The starting design is a 121-residue nanobody (VHH) that lies against the helices of its target, an EscE/YscE/SsaE family type III secretion system needle protein co-chaperone from Gammaproteobacteria. Nothing here has been measured; the structures and the effects of mutations are all computed predictions.

Target sequence: MTDKSKNDENIHLSTIEEQLIEDKDGSYRDQLLSQLFSEASRLKGLKDQGAAPEDFSKIDSLLTAVVAAMEVVDKSWKQHHGQSKA

Starting nanobody: QVQLVESGGGLVQAGGSLRLSCAASGFTISNYFTGWYRQAPGKQRELVAAILRSGHPLYADFVKGRFTISRGNAKNTVYLQMNSLSVEDTAVYYCATYRVDDDTGSAIEYWGQGTQVTVSS

In silico complex, binder last:
């Protein structure tokens, strides 16, 4: 392949961060949070259905990551945009 | 020592309103992700609404616009205001909190015992 790919790689590293910075009305934040909320609901449902004990650790790890991601998305948005619309 | 207590459930006519409370003792509820879940007879438990540690509310698509989650930090309590209730909202409603333990990396998860909401047509 030619040498064009290096610039494309640098652009991809910051796409989510760039979208949150540009997200003045919170639409992208809300889209991400909605997806994460749905995943949290699914993971809780799997755990409550009596998943095999060996899978509880994986489900807990995934749920932990999803909840943490929700908190980070919300915090990052507020850091860039403040509370002006609250 | 650690406890979550739900209250505010009951019987209500369709179109009516109820306000659920989830009171925490033994820990500070605002340090946790808090969710309201419901389980109807014969169905799986589903997340209805959540409030982030920051106070940002989230809702399932099916309840958005009718329900409002909020938190009273002075009373260490999370609320779910439920308006325009229909028979499909009949379920046991559970409050649950979630946080990662910094020392063990494991989830800290507390649940209440649930409160029954019954909506009659």
């Amino acid at each position: 392949m030619t040498d064009k790919s290096k610039n494309d790689e640098n652009i991809h590293l910051s796409t989510i961060e760039e979208q949150l910075i540009e997200d003045k009305d919170g639409s992208y934040r809300d889209q991400l949070l909605s997806q994460l909320f749905s995943e949290a609901s699914r993971l809780k449902g799997l755990k409550d259905q009596g998943a095999a004990p060996e899978d509880f650790s994986k489900i807990d790890s995934l749920l932990t990551a999803v909840v943490a991601a929700m908190e980070v998305v919300d915090k990052s948005w507020k850091q860039h945009h403040g509370q002006s619309k609250a | 020592q650690v406890q979550l207590v739900e209250s505010g459930g009951g019987l209500v006519q369709a179109g009516g309103s109820l306000r659920l409370s989830c009171a925490a003792s033994g820990f500070t509820i605002s340090n946790y992700f808090t969710g309201w879940y419901r389980q109807a007879p014969g169905k799986q438990r589903e997340l209805v609404a959540a409030i982030l540690r920051s106070g940002h509310p989230l809702y399932a698509d099916f309840v958005k616009g009718r329900f409002t989650i909020s938190r009273g930090n002075a009373k260490n309590t999370v609320y779910l205001q439920m308006n325009s209730l229909s028979v499909e909202d009949t379920a046991v409603y559970y409050c649950a909190t979630y946080r990662v333990d910094d020392d063990t990396g494991s989830a800290i998860e507390y649940w209440g015992q649930g409160t029954q909401v019954t909506v009659s047509s």

Residues are numbered sequentially along each chain, not by an antibody scheme. The nanobody's CDR1 and CDR2 cover target residues V67, M70, E71 and D74, while CDR3 reaches L63, T64, K44 and K47. The framework also takes part, with binder L47 against target F37 and binder Y37 and W111 against target K44. This design is the first lead, and each step is compared with the current lead, the best design so far.

The first step is E109W in CDR3, and with it the binder is predicted to hold the target about as tightly. The glutamate forms salt bridges with target K44 and K47, whereas tryptophan lies against target L63 and V67. Nonpolar contact may roughly repay the lost charge pairing. The lead keeps E109.

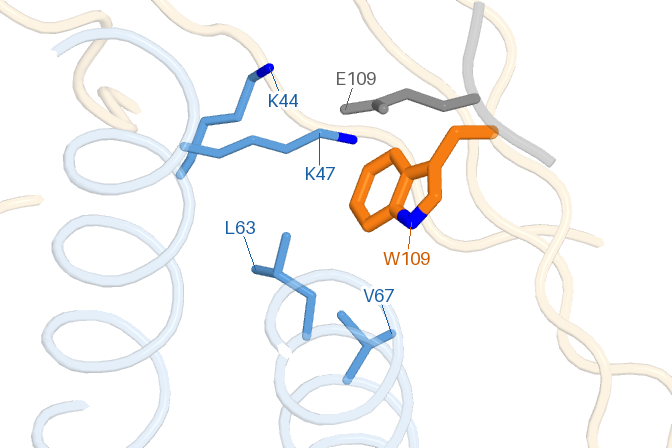
E109W is shown with the old side chain in gray, the new one in orange, and target K44, K47, L63 and V67 in blue. These views use one predicted model apiece and draw its polar contacts as dashes; the discussion ignores those that don't recur across predictions.

F33L, in CDR1, seems to leave predicted affinity intact. Phenylalanine rests on target V67 and M70, while the smaller leucine only grazes M70 and E71. This suggests that the ring contributes little in the starting pose. The mutation is not kept.

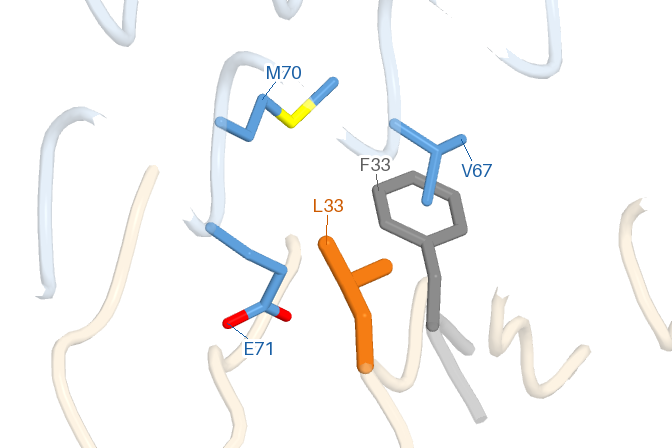
F33L is shown with target V67, M70 and E71.

If CDR3 is mutated by Y98L/V100I, the binder is expected to bind more strongly. Leucine keeps the tyrosine's contact with target V67 but gives up L63 and T64, including the hydrogen bonds to T64. Isoleucine retains the valine's contact with target T64 and extends to A68. Aliphatic side chains appear to suit this largely nonpolar stretch of helix, though this step cannot separate the two mutations. Both enter the lead.

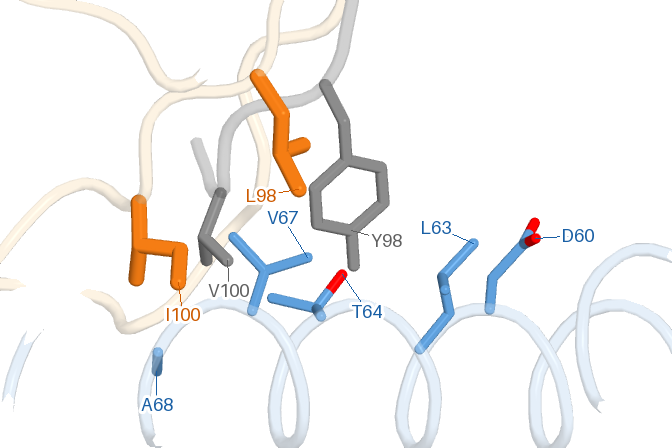
Y98L/V100I is shown with target D60, L63, T64, V67 and A68.

Under H56R, in CDR2, modelled binding is better. In the current lead the histidine only brushes target R29, D30, L33 and D74. Arginine packs against R29 and D74 and forms a salt bridge with the aspartate. Its reach and positive charge plausibly gain more at D74 than they cost beside the like-charged R29. R56 is carried forward.

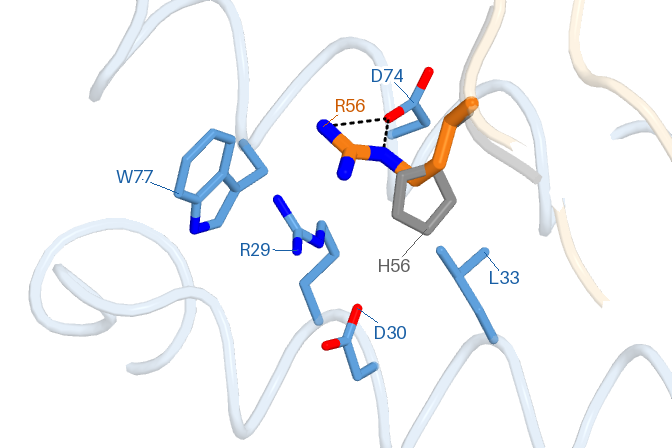
H56R is shown with target R29, D30, L33, D74 and W77.

With A107S, in CDR3, the binder appears to bind just as tightly in the prediction. Serine preserves the alanine's contact with target T64 and adds a hydrogen bond to it. Such a bond may bring little net gain when it replaces bonds to water. A107 stays.

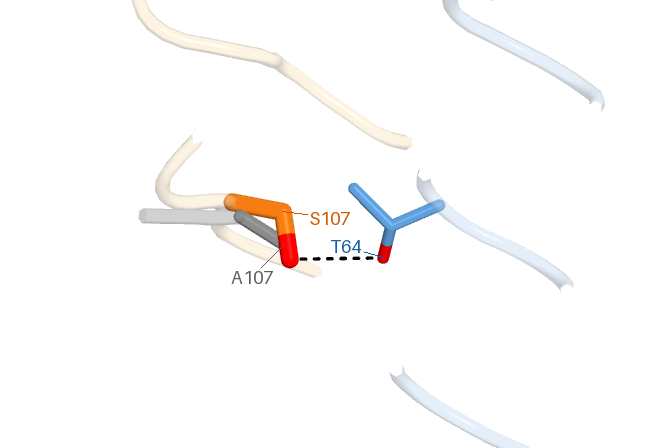
A107S is shown beside target T64.

R56S seems to diminish predicted affinity sharply. The short, neutral serine loses the salt bridge to target D74, scarcely reaches either that residue or R29, and the pose shifts. This supports the idea that length and charge matter here, and the lead retains arginine.

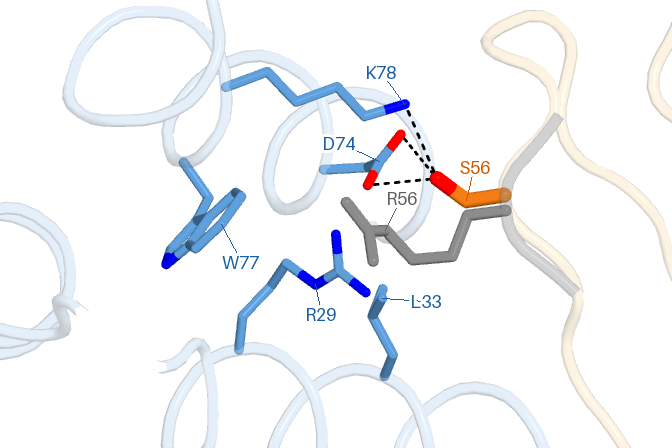
R56S is shown with target R29, L33, D74, W77 and K78.

If the binder takes R53S/L98I, in CDR2 and CDR3, it is expected to bind less strongly. Serine keeps a backbone hydrogen bond to target E71, but replaces the arginine's salt bridge and packing there with another hydrogen bond. Isoleucine still meets target V67 and adds L63. Either the lost charge pair or the altered branching could be responsible, and neither mutation is kept.

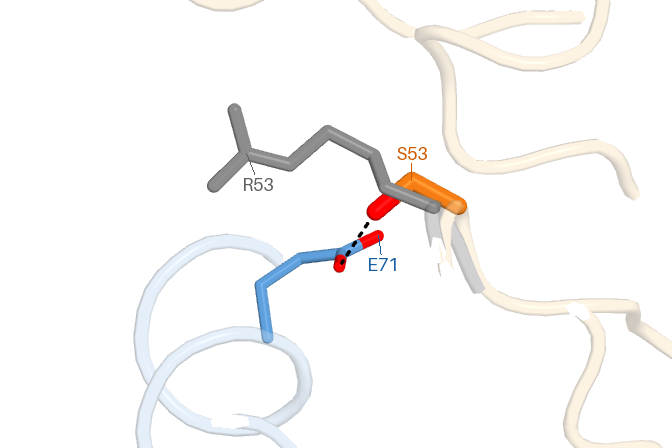
R53S is shown beside target E71.

Under R56Y, computed binding is far worse. Tyrosine lies against target R29 and L33 and hydrogen bonds to D30, but the arginine's salt bridge to D74 is gone. Histidine, serine and tyrosine all fall short of arginine, which points to charge pairing more than bulk. R56 remains.

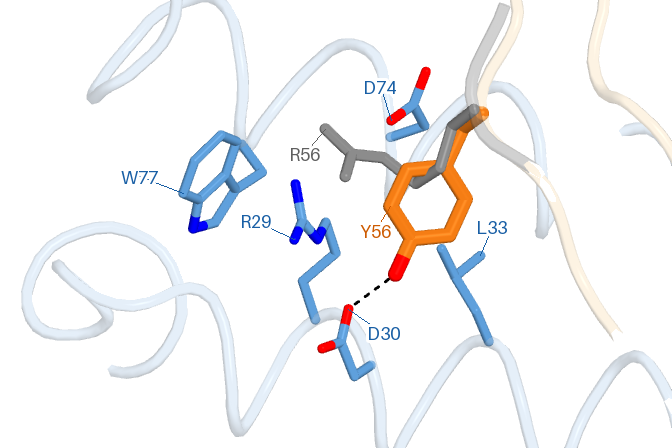
R56Y is shown with target R29, D30, L33, D74 and W77.

With L52H, in CDR2, the binder is predicted to bind less tightly. Leucine sits against target M70, E71 and D74, whereas histidine meets target D30 with the nanobody in a different pose. The polar ring may fit poorly where the leucine lies, although so broad a rearrangement obscures the cause. The lead is unchanged.

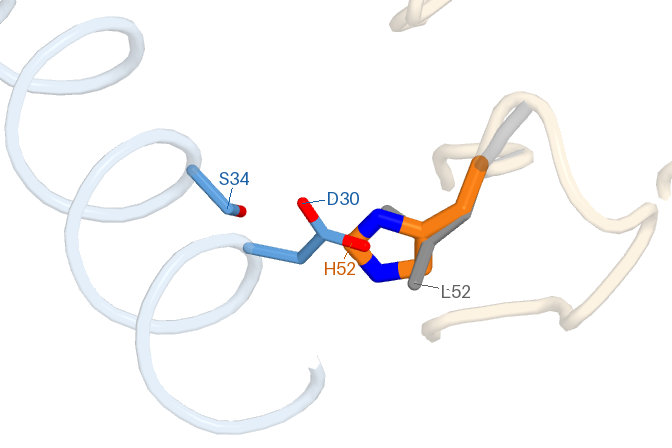
L52H is shown with target D30 and S34, with the old binder laid onto the new pose.

L58N, also in CDR2, seems to weaken modelled affinity greatly. Leucine presses against target L33 and F37, while asparagine only skims D30, L33 and S34. The two side chains are similar in size, so the likely cost is placing a polar amide on a hydrophobic patch. L58 is retained.

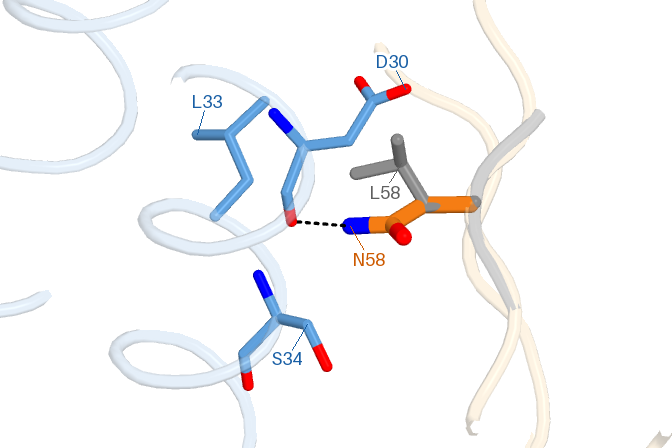
L58N is shown with target D30, L33 and S34, with the old binder superposed on the new pose.

If CDR1 is mutated by F33Y, the binder is expected to bind more strongly. Phenylalanine touches target V67 and M70, whereas tyrosine touches F37, M70 and E71 and hydrogen bonds to D74. The pose shifts, and binder Y37 leaves target K44 to lie against target F37 and S41, with a hydrogen bond to the F37 backbone. The added hydroxyl may favor this new seating by providing a bond that neither phenylalanine nor leucine can make. This variant becomes the current lead.

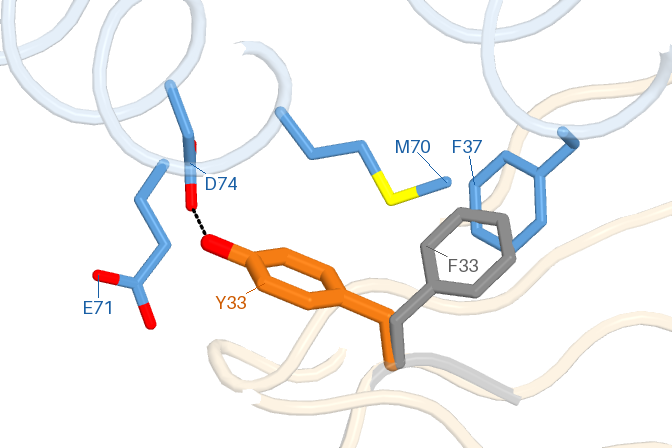
F33Y is shown with target F37, M70, E71 and D74, with the old binder laid onto the new pose.

Under L98T, predicted binding is much worse. In the current lead the leucine contacts target F37, V67 and M70, while threonine finds no lasting partner. The pose shifts, and binder Y33 loses target F37 and E71. Threonine is probably too short and too polar for this hydrophobic cluster, and the mutation is dropped.

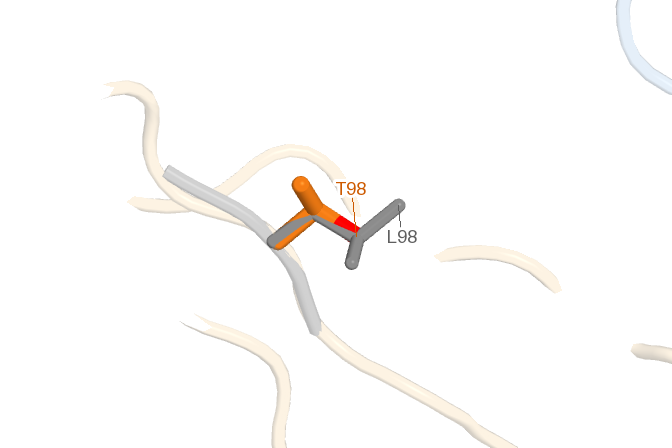
L98T is shown with the old binder laid onto the new pose and no target residue near enough to draw.

With R99W, in CDR3, the modelled binder appears to bind less tightly. Arginine only grazes target V67, and tryptophan makes no consistent contact, so direct interactions do not explain the result. The pose moves and binder Y37 loses its bond to the target F37 backbone, perhaps through a change in loop shape. The lead keeps R99.

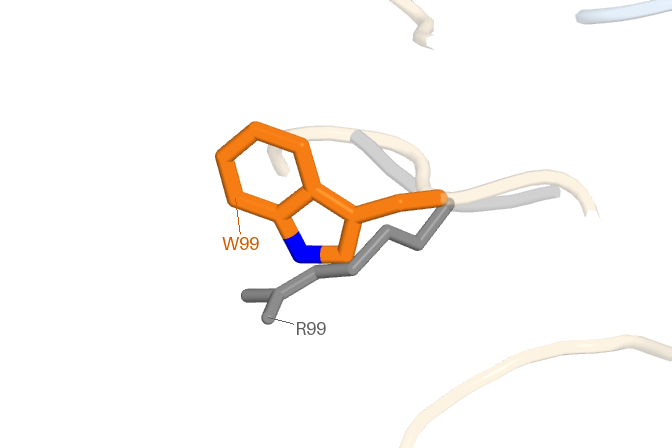
R99W is shown with the old binder superposed on the new pose and no target residue within drawing range.

S106I, further along CDR3, seems to lower predicted affinity. Serine lightly touches target T64, and isoleucine has no stable contact. Again the pose shifts, taking binder Y33 away from target F37 and E71. The effect looks indirect, since there is little local contact to lose. S106 stays.

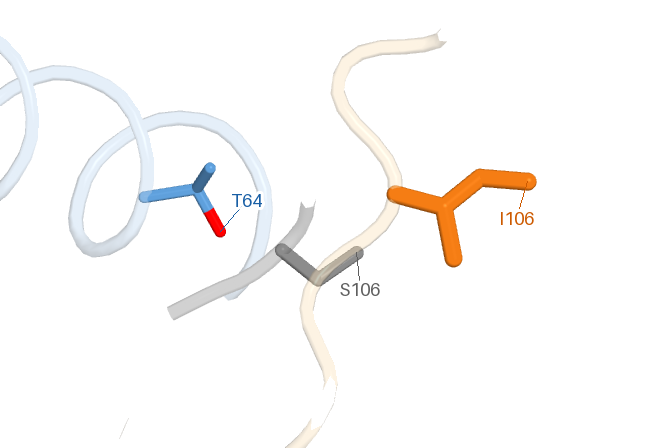
S106I is shown with target T64.

If the binder takes L58H/I100F, it is expected to bind less strongly. L58 now contacts target D30, L33 and S34, of which histidine keeps only S34. I100 spans target T64, V67, A68 and E71, and phenylalanine keeps all but T64. Polarity at the first site or bulk at the second could account for the loss, and both mutations are set aside.

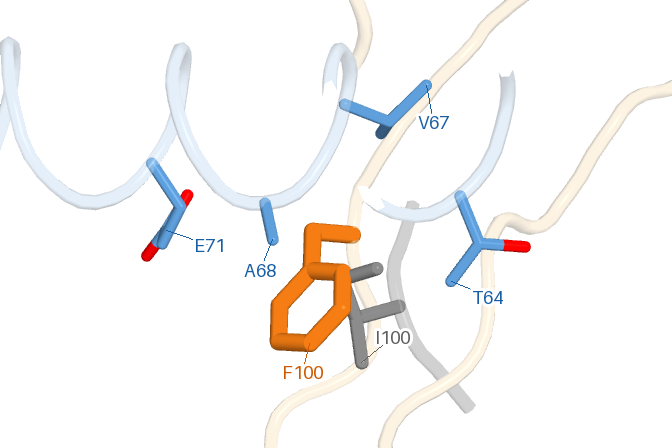
I100F is shown with target T64, V67, A68 and E71.

Under I100V, which restores the starting residue, computed binding is worse. Valine holds on to target T64 but loses V67, A68 and E71, and the pose shifts. Tested alone, the change suggests that isoleucine's extra carbon helps it span this helix surface in the current lead. I100 is kept.

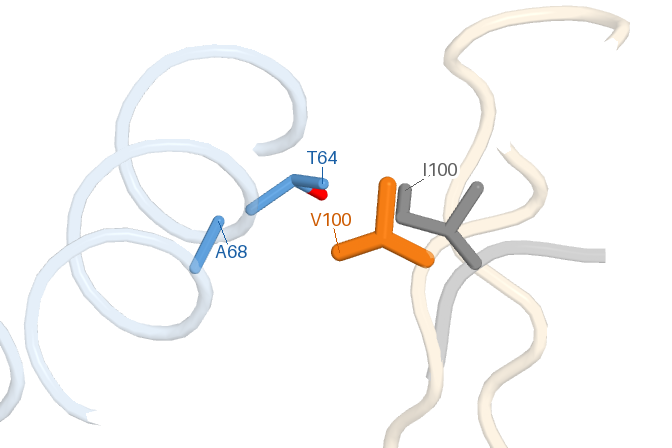
I100V is shown with target T64 and A68, with the old binder laid onto the new pose.

With I100T, the binder is predicted to bind less tightly. Like valine, threonine contacts only target T64 in a shifted pose. One is nonpolar and the other polar, so their shared lack of reach is the simplest explanation. Isoleucine again stays.

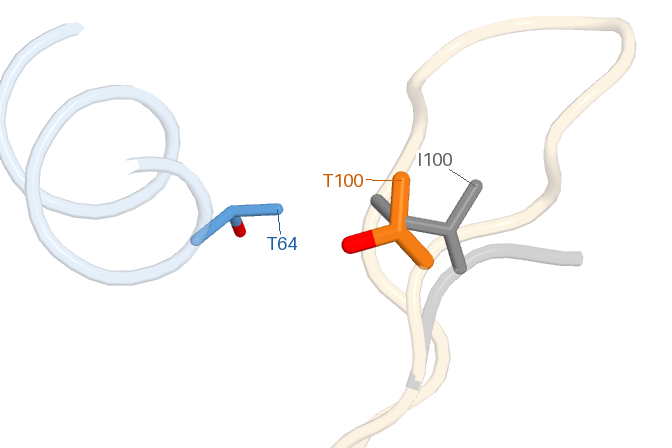
I100T is shown with target T64, with the old binder superposed on the new pose.

Y33H seems to enhance predicted affinity. Histidine keeps the tyrosine's packing against target F37, M70 and E71, but hydrogen bonds to E71 instead of D74. Target D74 in turn gains a hydrogen bond from binder S54 and a salt bridge from binder R56. The smaller ring may leave the aspartate free for CDR2 while finding a polar partner of its own. H33 enters the lead.

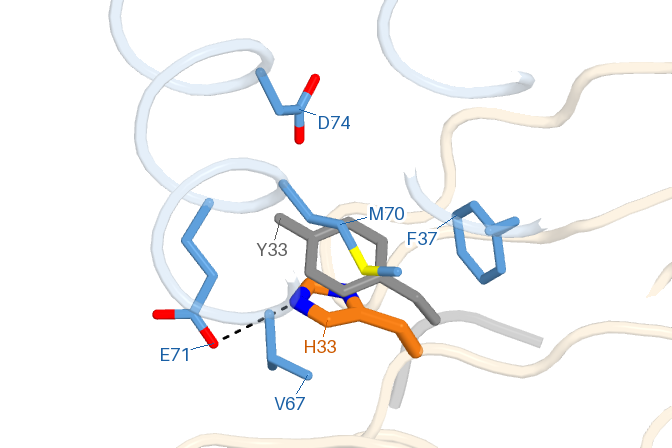
Y33H is shown with target F37, V67, M70, E71 and D74.

If CDR1 is mutated by T34H, the binder is expected to bind far less strongly. Both threonine and histidine make only glancing contact with target F37, although binder R45 loses its hydrogen bonds to target S41. The local contacts do not explain so large a drop, and the bigger side chain may disturb the nanobody's own packing. T34 is retained.

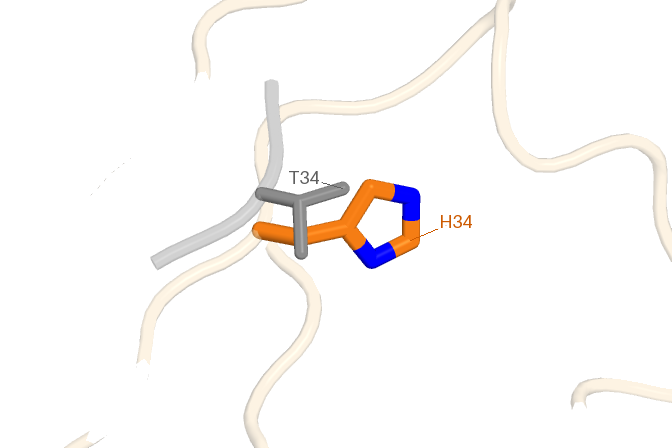
T34H is shown with no target residue close enough to draw.

The best design overall carries F33H/H56R/Y98L/V100I. It is predicted to bind far better than the starting nanobody, and its interface is modelled with confidence.

Final nanobody: QVQLVESGGGLVQAGGSLRLSCAASGFTISNYHTGWYRQAPGKQRELVAAILRSGRPLYADFVKGRFTISRGNAKNTVYLQMNSLSVEDTAVYYCATLRIDDDTGSAIEYWGQGTQVTVSS

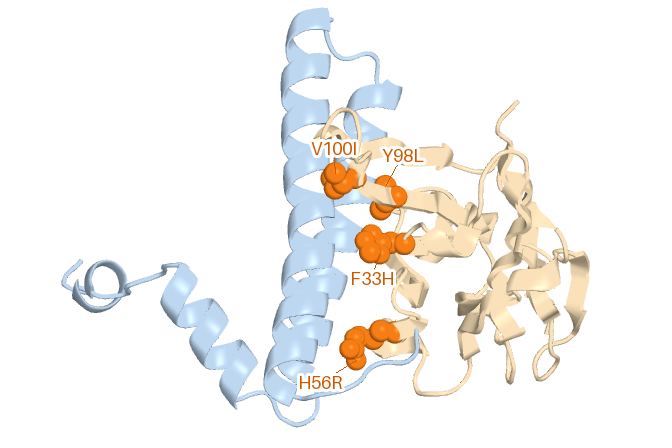
The whole final complex is shown with the target in pale blue, the binder in pale orange, and the side chains that differ from the start as orange spheres.

The predictions favor a binder that covers the target's hydrophobic surface with medium-sized aliphatic side chains. Binder L98 sits on target F37, V67 and M70, binder I100 on target T64, V67 and A68, and binder L52 and L58 around target L33. Beside that surface, the acidic target residues are best served by a hydrogen-bonding ring at binder position 33, with histidine bonding to target E71, and by a long, positive side chain at position 56, where arginine joins binder S54 at target D74. In the framework, Y37 and R45 add hydrogen bonds to target F37 and S41.

The predictions disfavor polar replacements at binder positions 52, 58 and 98, shorter side chains at 100, and giving up the arginine at 56. They also disfavor the bulkier residues tried at 34, 99 and 106, even though those positions hardly touch the target. An added hydrogen bond at 107 or a large nonpolar ring at 109 brings no clear computed gain, so a new contact is best judged together with what it replaces and how the rest of the binder then sits.